An isoleucine near the N terminus of the target, a DUF4046 domain-containing protein from Bacillus, offered a binder both a backbone to pair with and a hydrophobic side chain to cover. Every structure and every effect on binding described here was computed, with nothing measured in the lab.

Target sequence: MQIKAITIEEIYQEILDGKRIRFPPNTWKLDKNNEMAKRVTRYLVTNILNWNEEEIKQNWNNALIAKYRLRGVLKHKYENSPYGMINDLYPNRFKEWEFKMTPLNFWTKKKPYNY

Starting minibinder, 71 residues: EEYDSIYINEPDPNSPDGKIVLVSVIRPGVPVGFYLIENTPEAIKEFIKYLRKEGKIEGKVKVREASPDDD

Computed backbone of the complex, before any changes:
């Protein structure tokens, strides 16, 4: 077959394997309703990390997202908000205050008081 | 914007001779589609015919080269 469809998850796996440097240009800009963003986020949480809710609340943060090569998604689709990113994937599953918070997040544009 | 577009991206890292490229198929209101095809004028024309036959693009299509700095 000279024409082969490939998924955003397959492209993401190539990036994680070091075979590809970045997602195709404009992928996130053209991602309607964050459908591609949610697919790669789900792939990371379930297929790569296989985390339950407690593990997500303890470990989901900017540094982890960057480590797993999704900094672009976080920046372009979620205003650098890890909570926004996971809440879009799992609406109404988590309260923002349930996530482990570091002192560095205190000084971001995001308000720390979401009680 | 108003046209369906095909972006020619970086070569497929698994290509035996480096002649297979990743392409993004962009349609207004439709999630981006990704494909691996040969990067030749003939293969691109056949790819466009394939997409039309499958109903995956309509009308005139712009073929563009993606810039590495567009991310």
């Amino acid at each position: 077959m000279q024409i082969k469809a490939i998924t955003i998850e397959e492209i993401y796996q190539e990036i994680l394997d070091g075979k590809r440097i970045r997602f195709p240009p404009n992928t996130w800009k053209l991602d309607k309703n964050n459908e591609m963003a949610k697919r790669v986020t789900r792939y990371l949480v379930t297929n790569i990390l296989n985390w339950n809710e407690e593990e997500i609340k303890q470990n989901w943060n900017n540094a982890l997202i960057a480590k797993y090569r999704l900094r672009g998604v976080l920046k372009h689709k979620y205003e650098n908000s890890p909570y926004g990113m996971i809440n879009d994937l799992y609406p109404n599953r988590f309260k923002e205050w349930e996530f482990k918070m570091t002192p560095l997040n205190f000084w971001t544009k995001k308000k720390p008081y979401n009680y | 914007e108003e046209y369906d577009s095909i972006y020619i991206n970086e070569p497929d890292p698994n290509s035996p001779d480096g002649k297979i490229v990743l392409v993004s198929v962009i349609r207004p209101g439709v999630p981006v589609g990704f494909y691996l095809i040969e990067n030749t004028p003939e293969a691109i024309k056949e790819f466009i015919k394939y997409l039309r036959k499958e109903g995956k693009i309509e009308g005139k299509v712009k073929v563009r080269e993606a810039s590495p700095d567009d991310d």

That isoleucine was I6. The binder's third strand lay beside it, with F34 and L36 making backbone hydrogen bonds to target I6 and K4, respectively. The F34 ring sat among target I6, I8, I11, P24 and M36, while L22 on the second strand met target I11 and P24. From the binder's helix, F47 and Y50 rested against target I3. Each candidate was made from the best design so far, called the parent, and compared with it.

The first candidate, N14R/F47M, was predicted to be deleterious. Binder N14, in a loop, had only grazed target E14 and K19. Arginine formed a salt bridge with E14 but also brought its positive charge near target K4 and R20, which may have offset the attraction. In the helix, methionine kept the contact with target I3. Either mutation could have caused the decline.

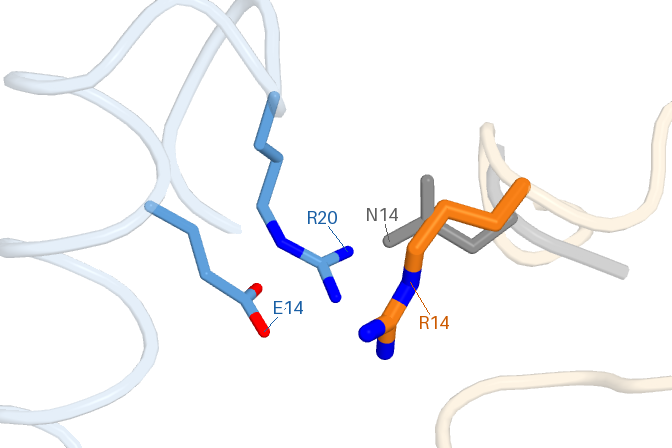
N14R near target E14 and R20, with the old binder overlaid on the new pose; close-ups show the old side chain in gray, the new one in orange and target residues in blue. The close-ups each come from a single predicted structure, whose polar contacts are dashed; the text counts only contacts that most of the models share.

Y35F/L36A, in the third strand, also came out as deleterious in the prediction. F35 kept the tyrosine's contacts with target K4 and A5 and added I3. A36 preserved the backbone bond to K4, but its side chain touched only I6. A methyl group probably covered too little of this surface, although the two mutations were not tested apart.

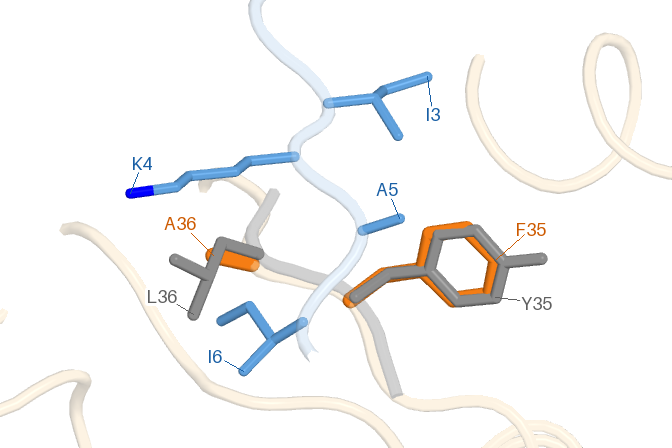
Y35F/L36A alongside target I3, K4, A5 and I6.

P11A was predicted to be neutral, and the parent stayed. This loop proline had no lasting contact with the target, and alanine merely brushed target R20, so little changed at the interface.

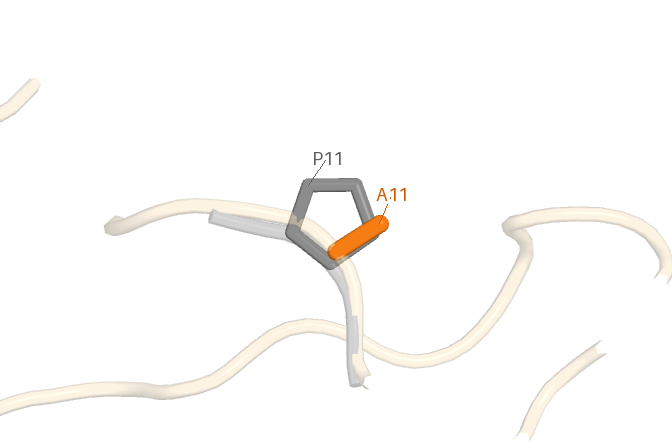
P11A, with no target residue near enough to draw.

For P31Y/F34P, the predicted effect was strongly deleterious. No reliable pose emerged, so there were no new contacts to read. Binder P31 had made no stable contact, whereas F34 had supplied both a backbone bond to target I6 and a ring for the hydrophobic patch. Proline lacks an amide hydrogen and fits poorly within a strand, which made F34P the likelier cause without clearing P31Y.

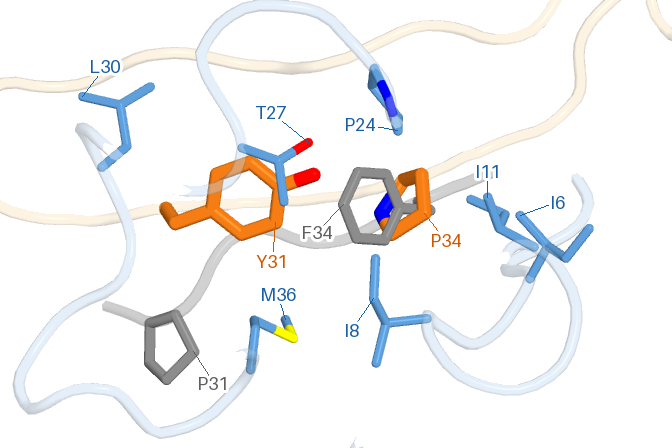
P31Y/F34P with target I6, I8, I11, P24, T27, L30 and M36.

E1D/V32I was predicted to be beneficial and became the parent. Binder position 1 had no stable target contact as either acid. In the third strand, V32 had touched only target L30, and isoleucine, one carbon larger, reached T27 and M36 as well. Binder A43 also gained a contact with target M1. The wider packing at position 32 was the more plausible source of the gain, though both mutations were carried forward.

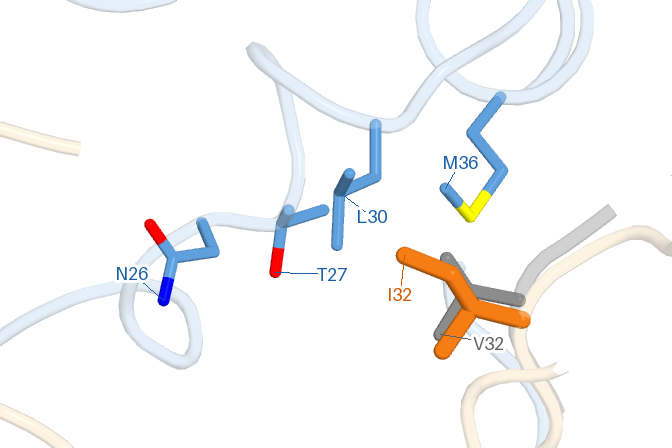
V32I beside target N26, T27, L30 and M36.

Next came I32V/L36E, computed to be deleterious. Back as valine, binder position 32 touched only target M36. E36 retained the backbone bond to target K4 and formed a salt bridge with R20, but gave up leucine's packing against K4 and I6 and sat near the negative E14. Binder P13 also lost target K19, which N14 picked up. Reduced packing and charge repulsion may both have contributed.

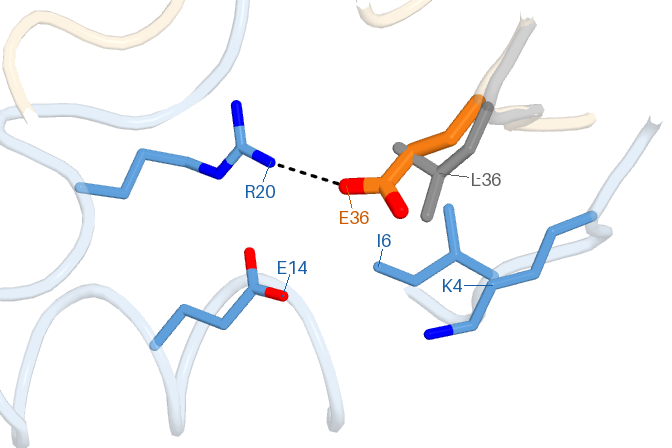
L36E among target K4, I6, E14 and R20.

The single mutation P31L was predicted to be strongly beneficial and was carried forward. Proline at this third-strand position had only skimmed target E35. Leucine settled against target T27, L30 and M36 and made a backbone hydrogen bond with L30, while binder I32 gave up T27 and L30. Replacing proline frees a backbone amide, so the gain probably came from better backbone pairing together with a side chain that suited the nonpolar surface.

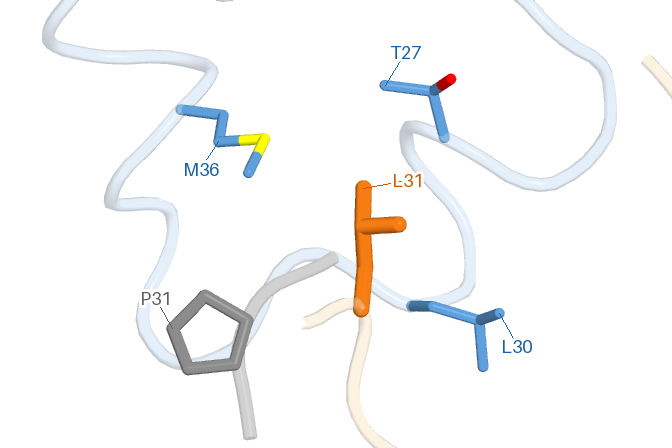
P31L with target T27, L30 and M36, the old binder overlaid on the new pose.

V30I/F34L had a deleterious predicted effect. Binder position 30 lay against target K32 with either side chain. L34 kept the backbone bond to target I6 and the contacts with I6 and I8, but no longer reached I11, P24 or M36. Elsewhere, binder E10, P13 and L22 lost contacts with target R22, E14 and R20, respectively. Leucine seemed too small to span the patch that the ring had covered.

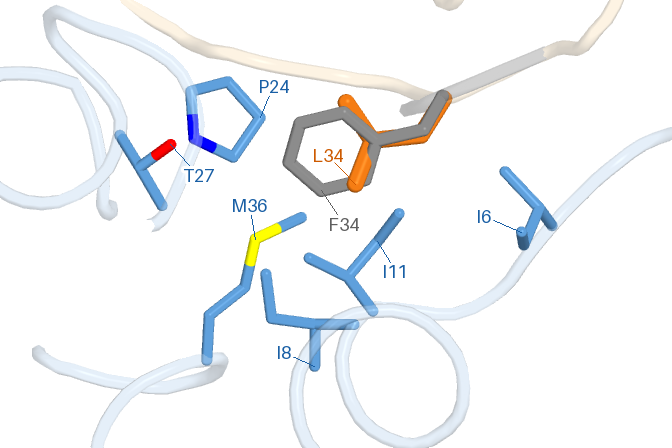
F34L with target I6, I8, I11, P24, T27 and M36.

With Y50F, the prediction was neutral, and the parent kept its tyrosine. Both rings leaned on target I3 from the binder's helix, suggesting that the hydroxyl added little there.

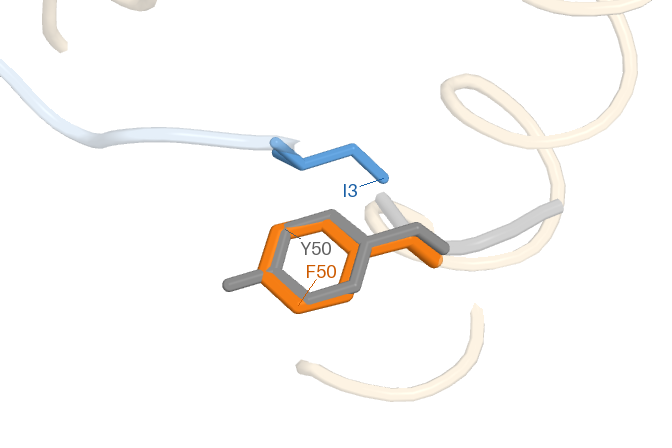
Y50F next to target I3.

F34L/L36K was predicted to be strongly deleterious. L34 again fell short of target I11, P24 and M36. K36 kept the backbone bond to target K4 and the contact with I6, and formed a salt bridge with E14, but lay close to the positive R20. This mirrored glutamate at the same position: with target E14 and R20 both nearby, either charge met a partner and a repelling neighbour. The drop exceeded that for V30I/F34L, hinting that lysine added its own cost.

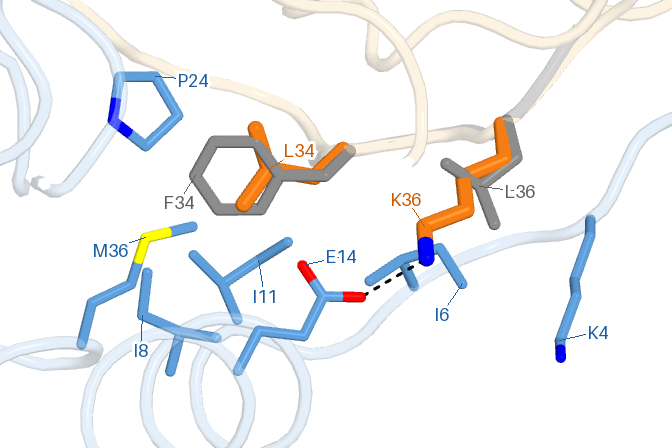
F34L/L36K with target K4, I6, I8, I11, E14, P24 and M36.

L22R/A43Q likewise gave a strongly deleterious prediction. On the second strand, L22 had nestled against target I11, R20 and P24. Arginine lost P24, added I6 and formed a salt bridge with E14, while placing its charge beside R20. In the helix, Q43 lost alanine's contact with target M1 and scarcely reached Q2, and binder F34 lost target M36. A charge crowding the hydrophobic patch was a reasonable explanation, though A43Q may have shared the blame.

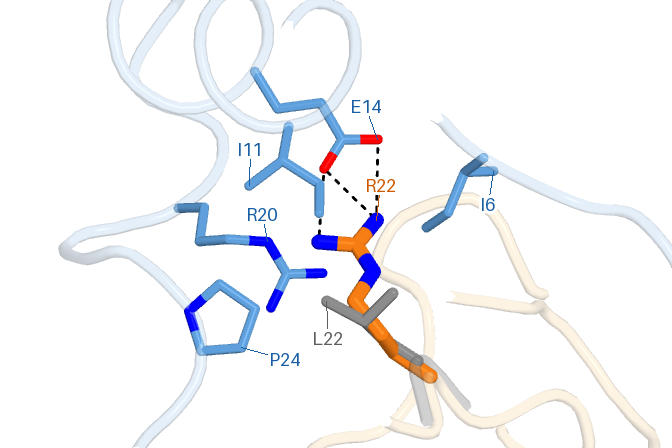
L22R amid target I6, I11, E14, R20 and P24.

The prediction for Y7Q/K56L was beneficial, making it the new parent. On the first strand, Y7 had hardly touched target N26. Glutamine hydrogen bonded to N26 and to the backbone of P25. Binder N9 also came against target P24, although E10 lost its salt bridge with target R22. Loop position 56 had no stable target contact before or after, so the gain most likely reflected an amide matching the polar groups of this target loop.

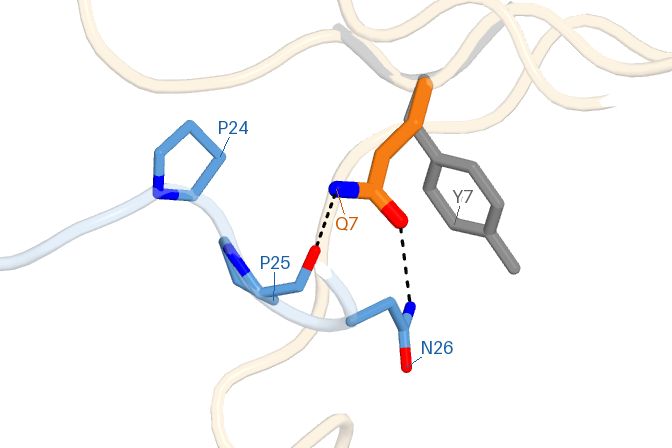
Y7Q beside target P24, P25 and N26.

Q7L/L22Y was computed to be strongly deleterious. Leucine has no side-chain donor or acceptor, and the hydrogen bonds to target P25 and N26 disappeared. Y22 hydrogen bonded to target E14 and lay against E14 and R20, but left I11 and P24. The candidate thus lost polar contacts in one place and hydrophobic packing in another, and their costs could not be separated.

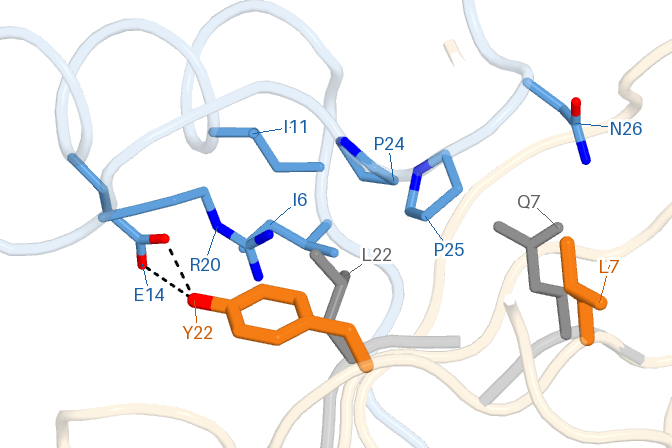
Q7L/L22Y with target I6, I11, E14, R20, P24, P25 and N26.

A deleterious effect was predicted for L22V/L36W. The shorter V22 touched target I6 instead of I11, R20 and P24. W36 kept the backbone bond to target K4 and the packing against K4 and I6. Since tryptophan preserved leucine's contacts, valine's limited reach looked the likelier cause, though the bulky indole was never tested alone.

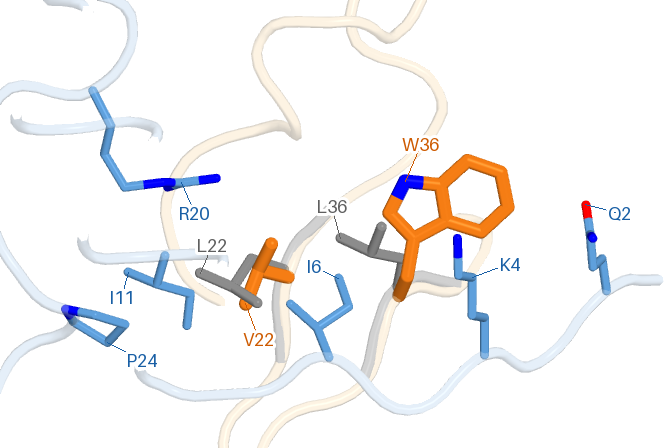
L22V/L36W with target Q2, K4, I6, I11, R20 and P24.

L31Y/A43V was predicted to be deleterious as well. Y31 held no lasting contact, forfeiting the packing against target T27, L30 and M36 and the backbone bond to L30. Neighbouring binder V30 lost target K32, while V43 still met target M1. The larger, more polar tyrosine apparently could not sit where leucine had.

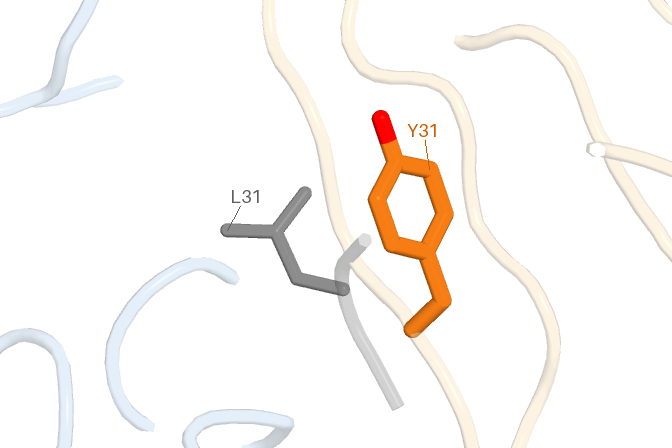
L31Y, with the old binder overlaid on the new pose and no target residue near enough to draw.

L36Y on its own was predicted to be neutral and was not adopted. Tyrosine kept the backbone bond to target K4 and the contact with I6, and exchanged packing against K4 for hydrogen bonds to E14 and R20. Binder P11 also gained a backbone hydrogen bond to R20. An uncharged hydroxyl can engage both charges without repulsion, which may have balanced the lost packing.

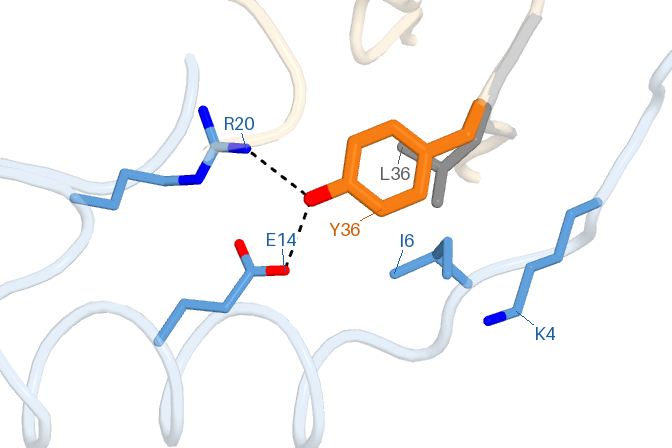
L36Y among target K4, I6, E14 and R20.

The best design overall was the Y7Q/K56L candidate, which carried E1D/Y7Q/P31L/V32I/K56L relative to the start. Together these mutations were predicted to be strongly beneficial, and the interface was modelled with confidence.

Final sequence: DEYDSIQINEPDPNSPDGKIVLVSVIRPGVLIGFYLIENTPEAIKEFIKYLRKEGLIEGKVKVREASPDDD

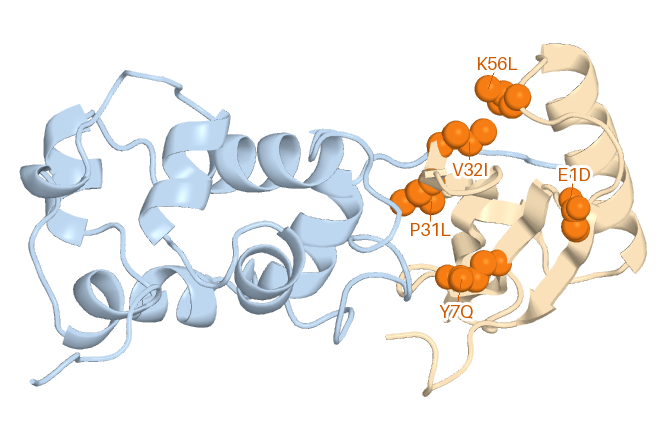
The whole final complex, with the target in pale blue, the binder in pale orange and the side chains that differ from the start as orange spheres.

Against this target, the predictions favored a binder strand whose positions 31, 34 and 36 made backbone bonds to target L30, I6 and K4. Leucine at 31, against target T27, L30 and M36, gave the only gain traced to a single mutation, and isoleucine at 32 had probably helped before it. Phenylalanine at 34 spanned the central hydrophobic patch, and position 36 accepted uncharged leucine or tyrosine. Around that strand, the preferred design had leucine at 22 against target I11 and P24, glutamine at 7 for target P25 and N26, and aromatic helix residues over target I3, with either tyrosine or phenylalanine serving at 50.

The predictions disfavored proline at binder position 31 and, on the less certain evidence of paired mutations, tyrosine there, proline or leucine at 34, alanine at 36, leucine at 7, and valine or tyrosine at 22. Charges at 22 or 36 also looked best avoided: each one tried made a salt bridge with target E14 or R20 while landing beside the like charge of the other.